# Minibinder design review: HI0074

The target is the nucleotidyltransferase substrate binding protein HI0074 from Cellulosilyticum.

Target sequence: METTFCREGKSLSYAELTQMLGNMIEKNILGELDQEALEKFYLRLFETTYAKIRDYLELKNYKVVNYRQGLLTASQVKLITKPEVWYEALERKNLIDQGKTTDHLRRFIIDTYYEEMRVLLSVLGEK

Starting minibinder: MSKEEKIKNLEGQKKLFELFKEIVIKEGDETAAAGSSAKAKRKKSELDKMEEKVKDDIKLVESKIKKLKQ

Co-folded model of the target and the binder:
Amino acid sequence: METTFCREGKSLSYAELTQMLGNMIEKNILGELDQEALEKFYLRLFETTYAKIRDYLELKNYKVVNYRQGLLTASQVKLITKPEVWYEALERKNLIDQGKTTDHLRRFIIDTYYEEMRVLLSVLGEK
Amino acid sequence: MSKEEKIKNLEGQKKLFELFKEIVIKEGDETAAAGSSAKAKRKKSELDKMEEKVKDDIKLVESKIKKLKQ
Repeated sequence: METTFCREGKSLSYAELTQMLGNMIEKNILGELDQEALEKFYLRLFETTYAKIRDYLELKNYKVVNYRQGLLTASQVKLITKPEVWYEALERKNLIDQGKTTDHLRRFIIDTYYEEMRVLLSVLGEK
Repeated sequence: MSKEEKIKNLEGQKKLFELFKEIVIKEGDETAAAGSSAKAKRKKSELDKMEEKVKDDIKLVESKIKKLKQ
């Protein structure tokens, strides 16, 4: 049971972020980013999105001690439905943080990660 | 890609990061308005750090534009 204020307040900024990414995909703006800009944008996107997951879990009195444990818990409580996508997203973030390459990042964002963001938005907006 | 096309693409990138920054600032303001609990303070601090990261992203793009216009 969530309060409408908590859901709507946090969902409004997340909804705007999801809409921004959707617009970038539709208008092929994501394709115009060079690799460095794409990686920076992805890091910001992942960190912001994960914070929404952690905030929800903590609101529900679950402890979150690291990224991987947070995603596992999120899957167990059905906040996310495809945990393998989020584990891949985390791995890609970690590679970028380490200065390593991650292949096909643009395609991953467009074909896979955006859909999971939309699913998360829908779940956060339920009830 | 021509110099002019590169600058146009970089200006689009800058606009994108500026929009992202506006979303982060908005959430930060909403978090501060919601209260001063320990969780709210942590979230505000995280959003402030994210805002600074996005500002650095924008500065990098601006530097690339300036370099091309020299």

Every structure and outcome here comes from computational prediction, and none from an assay.

## R42E/K53M

On binder helix 2, R42 forms salt bridges with target D55 and E58, and K53 with target E47. They also lie against the target's like-charged R54 and R44, respectively. The mutant is predicted to bind far less avidly than the parent sequence, here the starting design. No reliable pose emerges. Losing the bridges may outweigh any relief from repulsion.

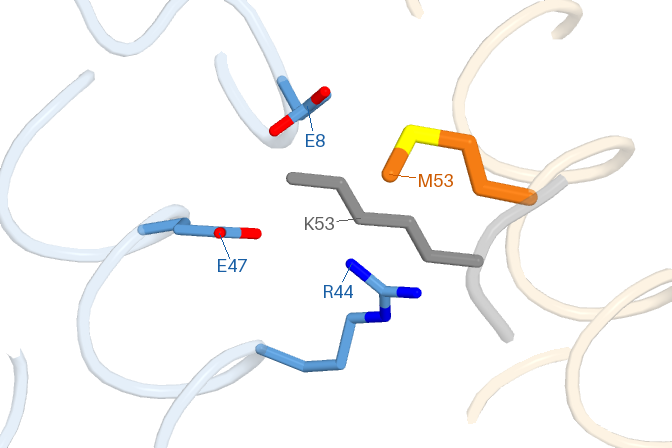
K53M near target E8, R44 and E47, with the old side chain gray, the new one orange and target residues blue. Dashes in these pictures mark polar contacts in a single prediction; the description keeps to bonds found in a majority of the models.

## E30Y/K64N

Binder E30, on helix 1, has no steady partner, while K64, on helix 2, bridges target D34 and E36. The predicted effect of these swaps is to reduce binding. Y30 reaches target F5, but N64 makes no lasting contact. The new ring probably cannot make up for removing a positive charge beside the acidic pair.

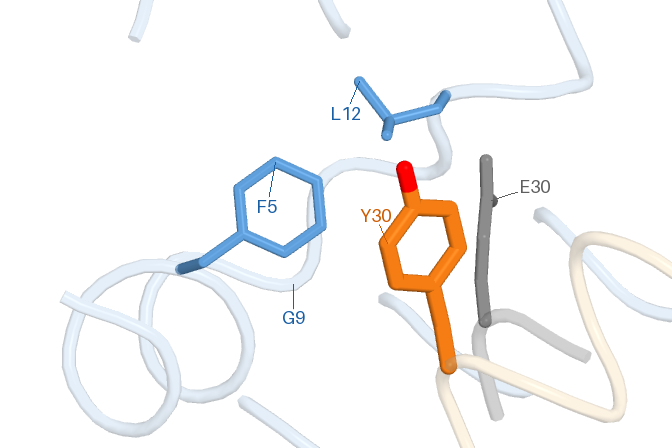
E30Y with target F5, G9 and L12.

## K39L/R42I

On helix 2, binder K39 grazes target E58, and R42 pairs with target D55 and E58. Predicted affinity: much worsened. The mutant cannot be placed with confidence. Hydrophobic side chains likely suit this acidic patch poorly, though neither swap is tested alone.

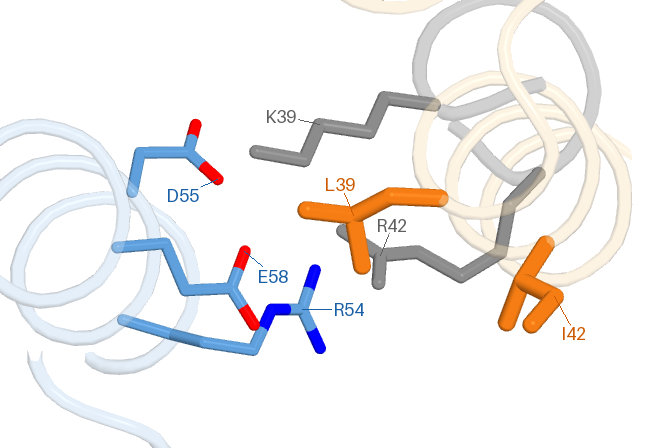
K39L and R42I with target R54, D55 and E58.

## F20L

Binder F20, on helix 1, nestles among target L17, M20, F41 and R44. After F20L, the modelled affinity is far lower. There is no dependable pose to inspect. With these neighbors on the binder, leucine may leave the largely hydrophobic site underfilled.

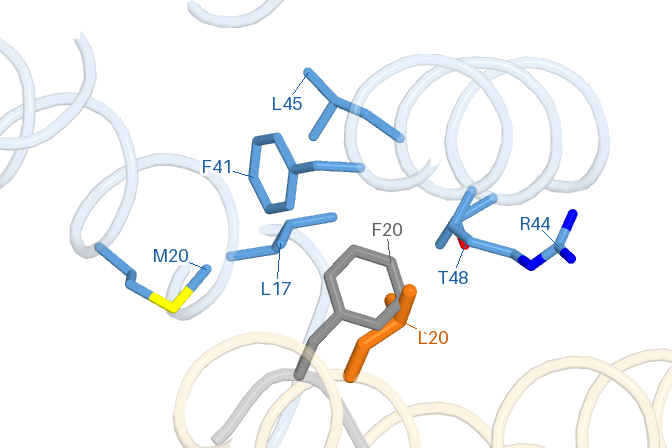
F20L with target L17, M20, F41 and R44.

## D57Q

Binder D57, on helix 2, rests against target K40 and bridges target R44. The D57Q mutant is expected to bind much less avidly than the parent sequence. Its placement is uncertain. Glutamine is longer and neutral, which suggests that this basic patch favors a carboxylate.

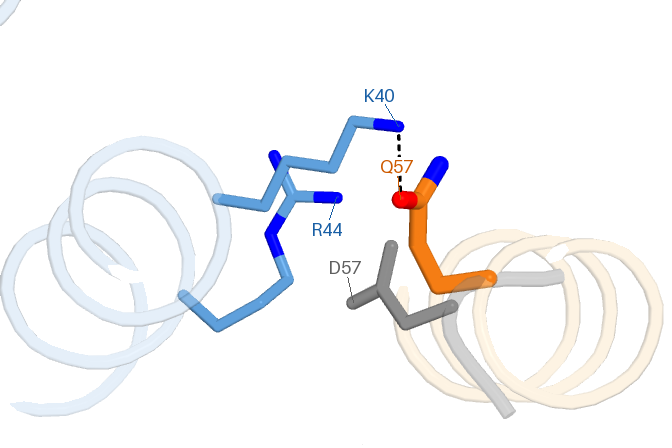
D57Q with target K40 and R44.

## M50L

Binder M50, on helix 2, lies against target R44 and E47. What M50L does, in the prediction, is sharply reduce binding. L50 touches the same residues, so the contacts do not explain the drop. Flexible methionine may fit between those long side chains better than branched leucine.

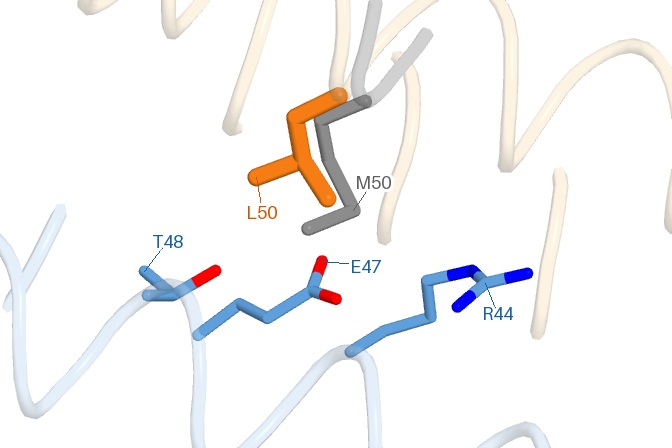
M50L with target R44, E47 and T48.

## E46Q/K53A

On helix 2, binder E46 bridges target R54, while K53 bridges target E47 and leans on target R44. Computed affinity: greatly worsened. No clear binding mode remains. Each swap removes a paired charge, so either or both could be responsible.

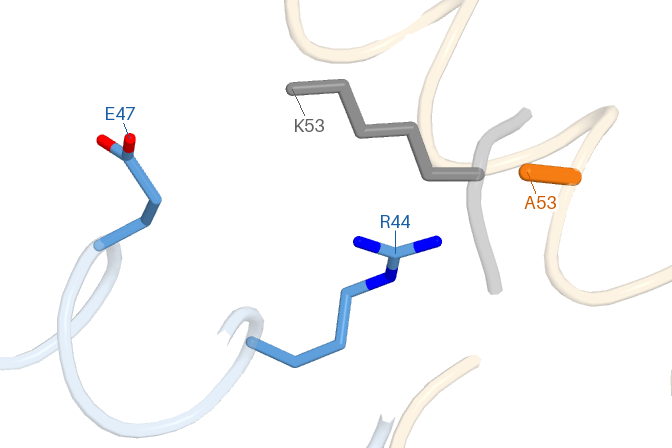
K53A with target R44 and E47.

## E27D

Binder E27, on helix 1, hydrogen-bonds to target S13 and bridges target K52. After E27D, the predicted affinity is higher, and the mutant becomes the parent sequence. D27 keeps both interactions, so the contacts offer no clear explanation. The shorter acid may hold them with less flexibility.

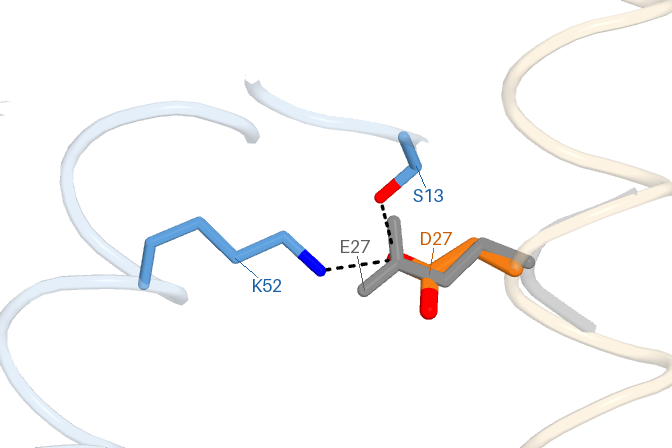
E27D with target S13 and K52.

## F17L

Binder F17, on helix 1, sits against target F41. This mutant is predicted to bind far less avidly than the parent sequence. Its pose is unresolved, but leucine plausibly lacks the broad, flat surface that phenylalanine offers the target's ring.

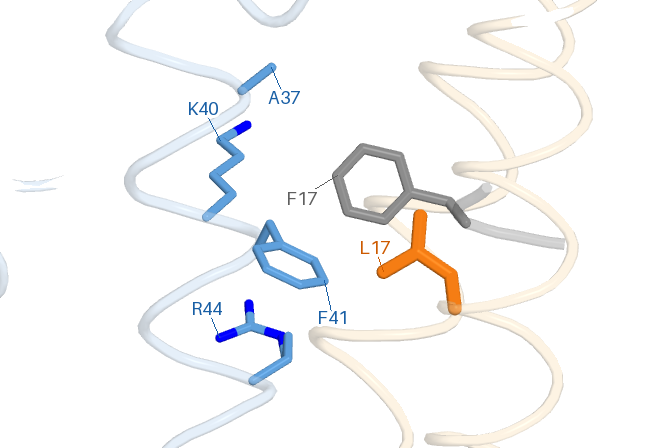
F17L with target A37, K40, F41 and R44.

## I23Q/E30I/E46D/K64Y

On helix 1, binder I23 contacts target S13, E16 and L17, and E30 brushes target L12. On helix 2, E46 bridges target R54, and K64 bridges target D34 and E36. The combined effect is a steep fall in predicted binding. In a shifted pose, Q23 hydrogen-bonds to target S11, I30 has no steady partner, D46 keeps its bridge, and Y64 hydrogen-bonds to target E36. Lost hydrophobic packing at 23 and lost charge at 64 are both plausible causes.

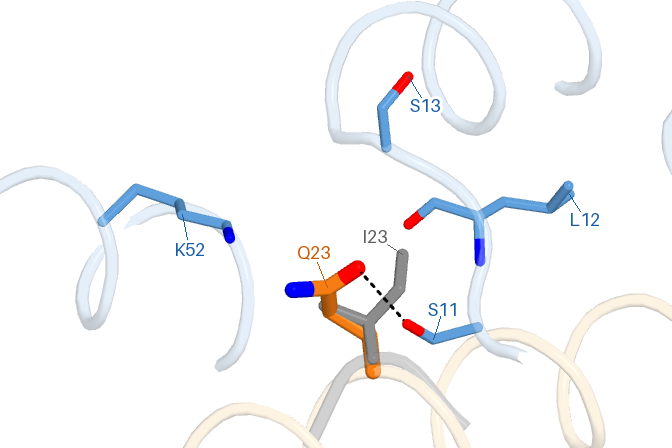
I23Q with target S11, L12, S13 and K52, the old binder overlaid on the new pose.

## N9S/I23V

On helix 1, binder N9 hydrogen-bonds to the backbone of target E32, and I23 touches target S13, E16 and L17. Expected affinity: worsened. S9 only skims target E32, and V23 retains just target L17. Both replacements seem short of reach, though their effects cannot be separated.

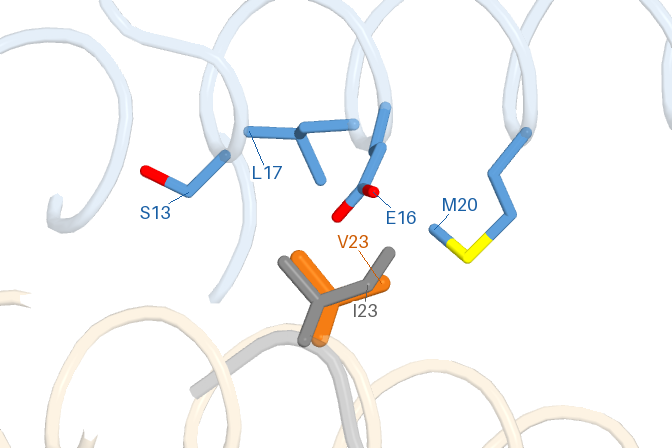
I23V with target S13, E16, L17 and M20.

## K8R/Q13Y/D27E/K64R

On helix 1, binder K8 has no steady contact, Q13 touches target L33, and D27 engages target S13 and K52. On helix 2, K64 bridges target D34 and E36. After these swaps, the computed affinity is higher. The mutant becomes the parent sequence, undoing E27D.

R8 stays unengaged and E27 keeps the same partners. Y13 spreads across target L30, G31, A37, L38 and F41 and hydrogen-bonds to the G31 backbone, while R64 adds packing to its bridges. Tyrosine's ring and hydroxyl plausibly suit a hydrophobic patch edged by loop backbone, but no mutant isolates that swap.

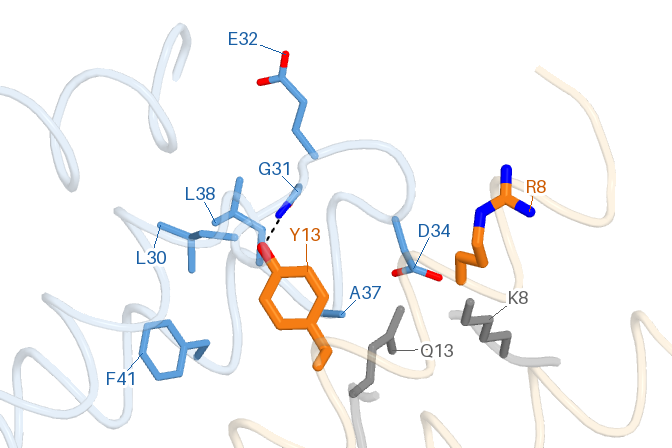
Q13Y and K8R with target L30, G31, A37, L38 and F41.

## E5I/E27Y/K43Y/D57E

On helix 1, binder E5 grazes target L33, and E27 engages target S13 and K52. On helix 2, K43 bridges target D55, and D57 bridges target R44. The mutant is expected to bind far less avidly than the parent sequence. No trustworthy pose results. Removing the charges at 27 and 43 may contribute, as may the longer acid at 57.

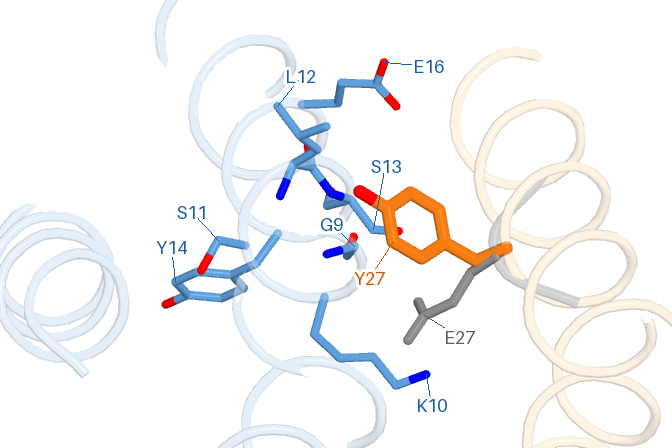
E27Y with target K10, L12, S13 and Y14, the mutant overlaid on the earlier design's pose.

## E27Y

This swap changes only binder E27, the partner of target S13 and K52. What it does, as modelled, is greatly reduce binding. Y27 lies against target K52 but makes neither the salt bridge nor the hydrogen bond to target S13. Since aspartate and glutamate both serve here, the carboxylate is probably what matters.

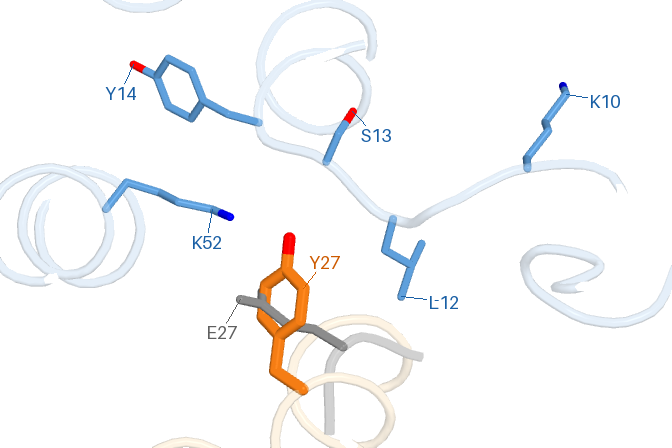
E27Y with target L12, S13, Y14 and K52.

## N9Y

In the parent sequence, binder N9 lies against target loop residues G31 and L33. Predicted affinity with N9Y: much worsened. Y9 contacts target I29 and L33, while binder Y13 loses its packing against target G31. A second large ring may crowd the loop and disturb Y13, one helical turn away.

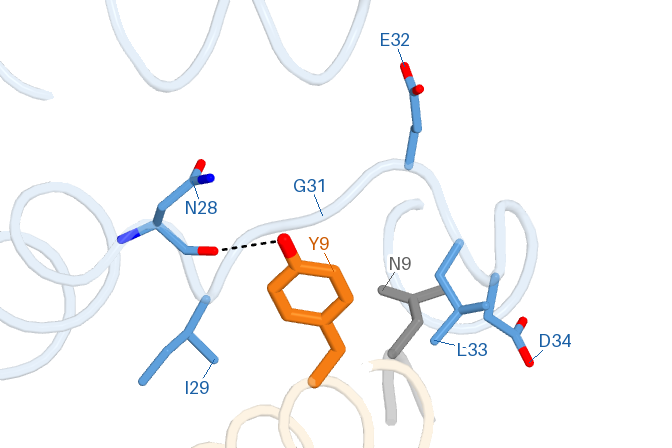
N9Y with target I29, G31, E32 and L33.

## I23A

Binder I23 now contacts target E16, L17 and M20. After I23A, the expected affinity is lower. A23 only brushes target L12, the pose shifts, and binder Y13 loses packing against target G31 and F41. In keeping with the valine and glutamine mutants, position 23 appears to need hydrophobic bulk to seat helix 1.

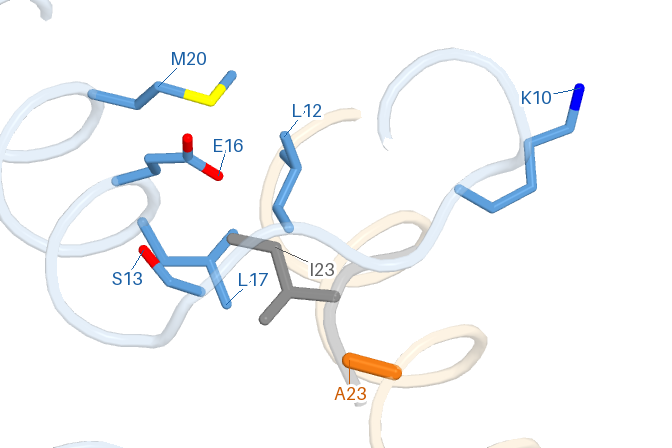
I23A with target L12, E16, L17 and M20.

## L16Y/F20L

On helix 1, binder L16 touches target M24 and F41, while F20 touches target L17, M20, R44 and L45. The mutant is predicted to bind more avidly than the parent sequence, and both swaps carry forward.

The pose shifts, with Y16 covering target L17, M20, M24, F41 and L45, and L20 meeting target L17, R44 and T48. Binder E5 and K6 also settle against target L33. F20L alone fares very poorly in the starting design, so Y16 may take over space vacated by the ring at 20. That remains an inference, since the parent sequence has also changed elsewhere.

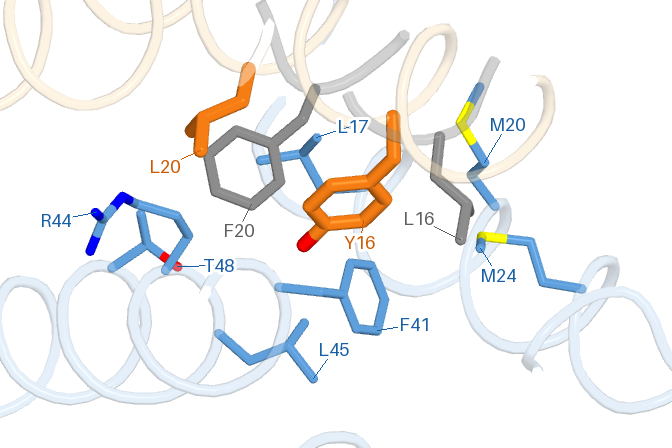
L16Y and F20L with target L17, M20, M24, F41, R44, L45 and T48.

## D57Y

Binder D57 still rests on target K40 and bridges target R44. The predicted effect of D57Y is to cut binding severely. The mutant has no reliable pose. As with glutamine, the lost negative charge is a likely cause, and the ring's bulk may add to it.

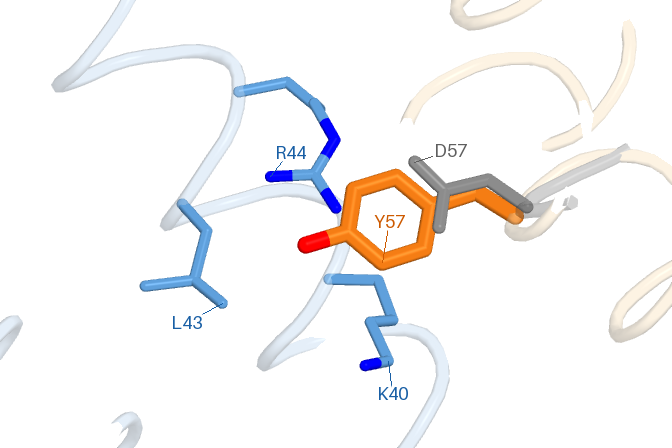
D57Y with target K40, L43 and R44, the mutant overlaid on the earlier design's pose.

## K6I

Binder K6, early in helix 1, touches target L33 and D34. Predicted affinity with K6I: roughly maintained, and the parent sequence keeps its lysine. I6 contacts only target L33, suggesting that a charge matters little at this edge.

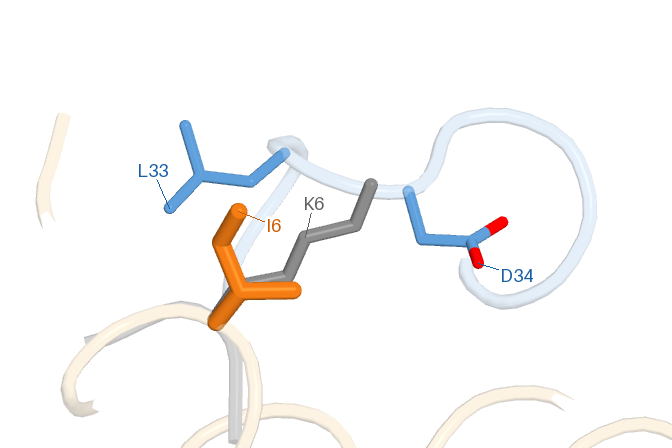
K6I with target L33 and D34.

## K8R/Q13Y/L16Y/F20L/K64R

The best design carries these five swaps. It has a confidently modelled interface and is predicted to bind far better than the starting design.

Final sequence: MSKEEKIRNLEGYKKYFELLKEIVIKEGDETAAAGSSAKAKRKKSELDKMEEKVKDDIKLVESRIKKLKQ

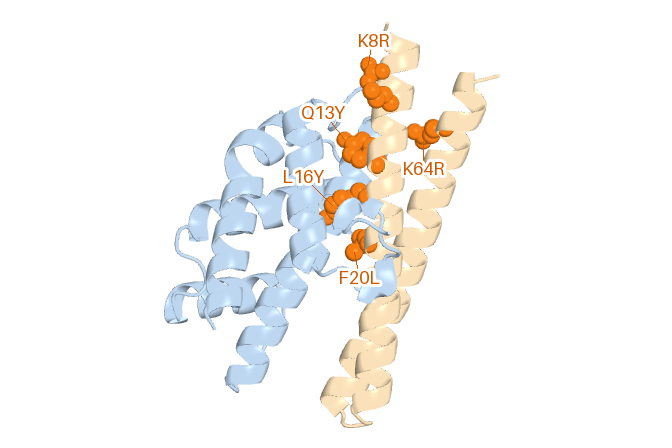
The final complex, with the target pale blue, the binder pale orange and side chains that differ from the start as orange spheres.

## What the predictions favor

On binder helix 1, the predictions favor an aromatic and hydrophobic face over target L17, M20, M24, L38, F41 and L45. Binder Y13, Y16 and F17 supply the rings, with L19, L20 and I23 packing alongside. Positions 16 and 20 are best treated together, since leucine at both fares poorly in the one setting tested. Shrinking I23, replacing F17 with leucine and putting tyrosine at 9 are all disfavored, whereas position 6 tolerates isoleucine.

Around that face, the predictions favor matched charges: an acid at binder 27 for target K52, aspartate at 57 for target R44, and a base at 64 for target D34 and E36. Binder R42, K43, E46 and K53 pair with target E58, D55, R54 and E47, respectively, although the evidence for these four and for position 64 comes only from combined swaps. Binder position 50 prefers methionine to leucine. The most consistent thing to avoid is trading a salt bridge for a neutral side chain, since every mutant that does so has weaker predicted binding.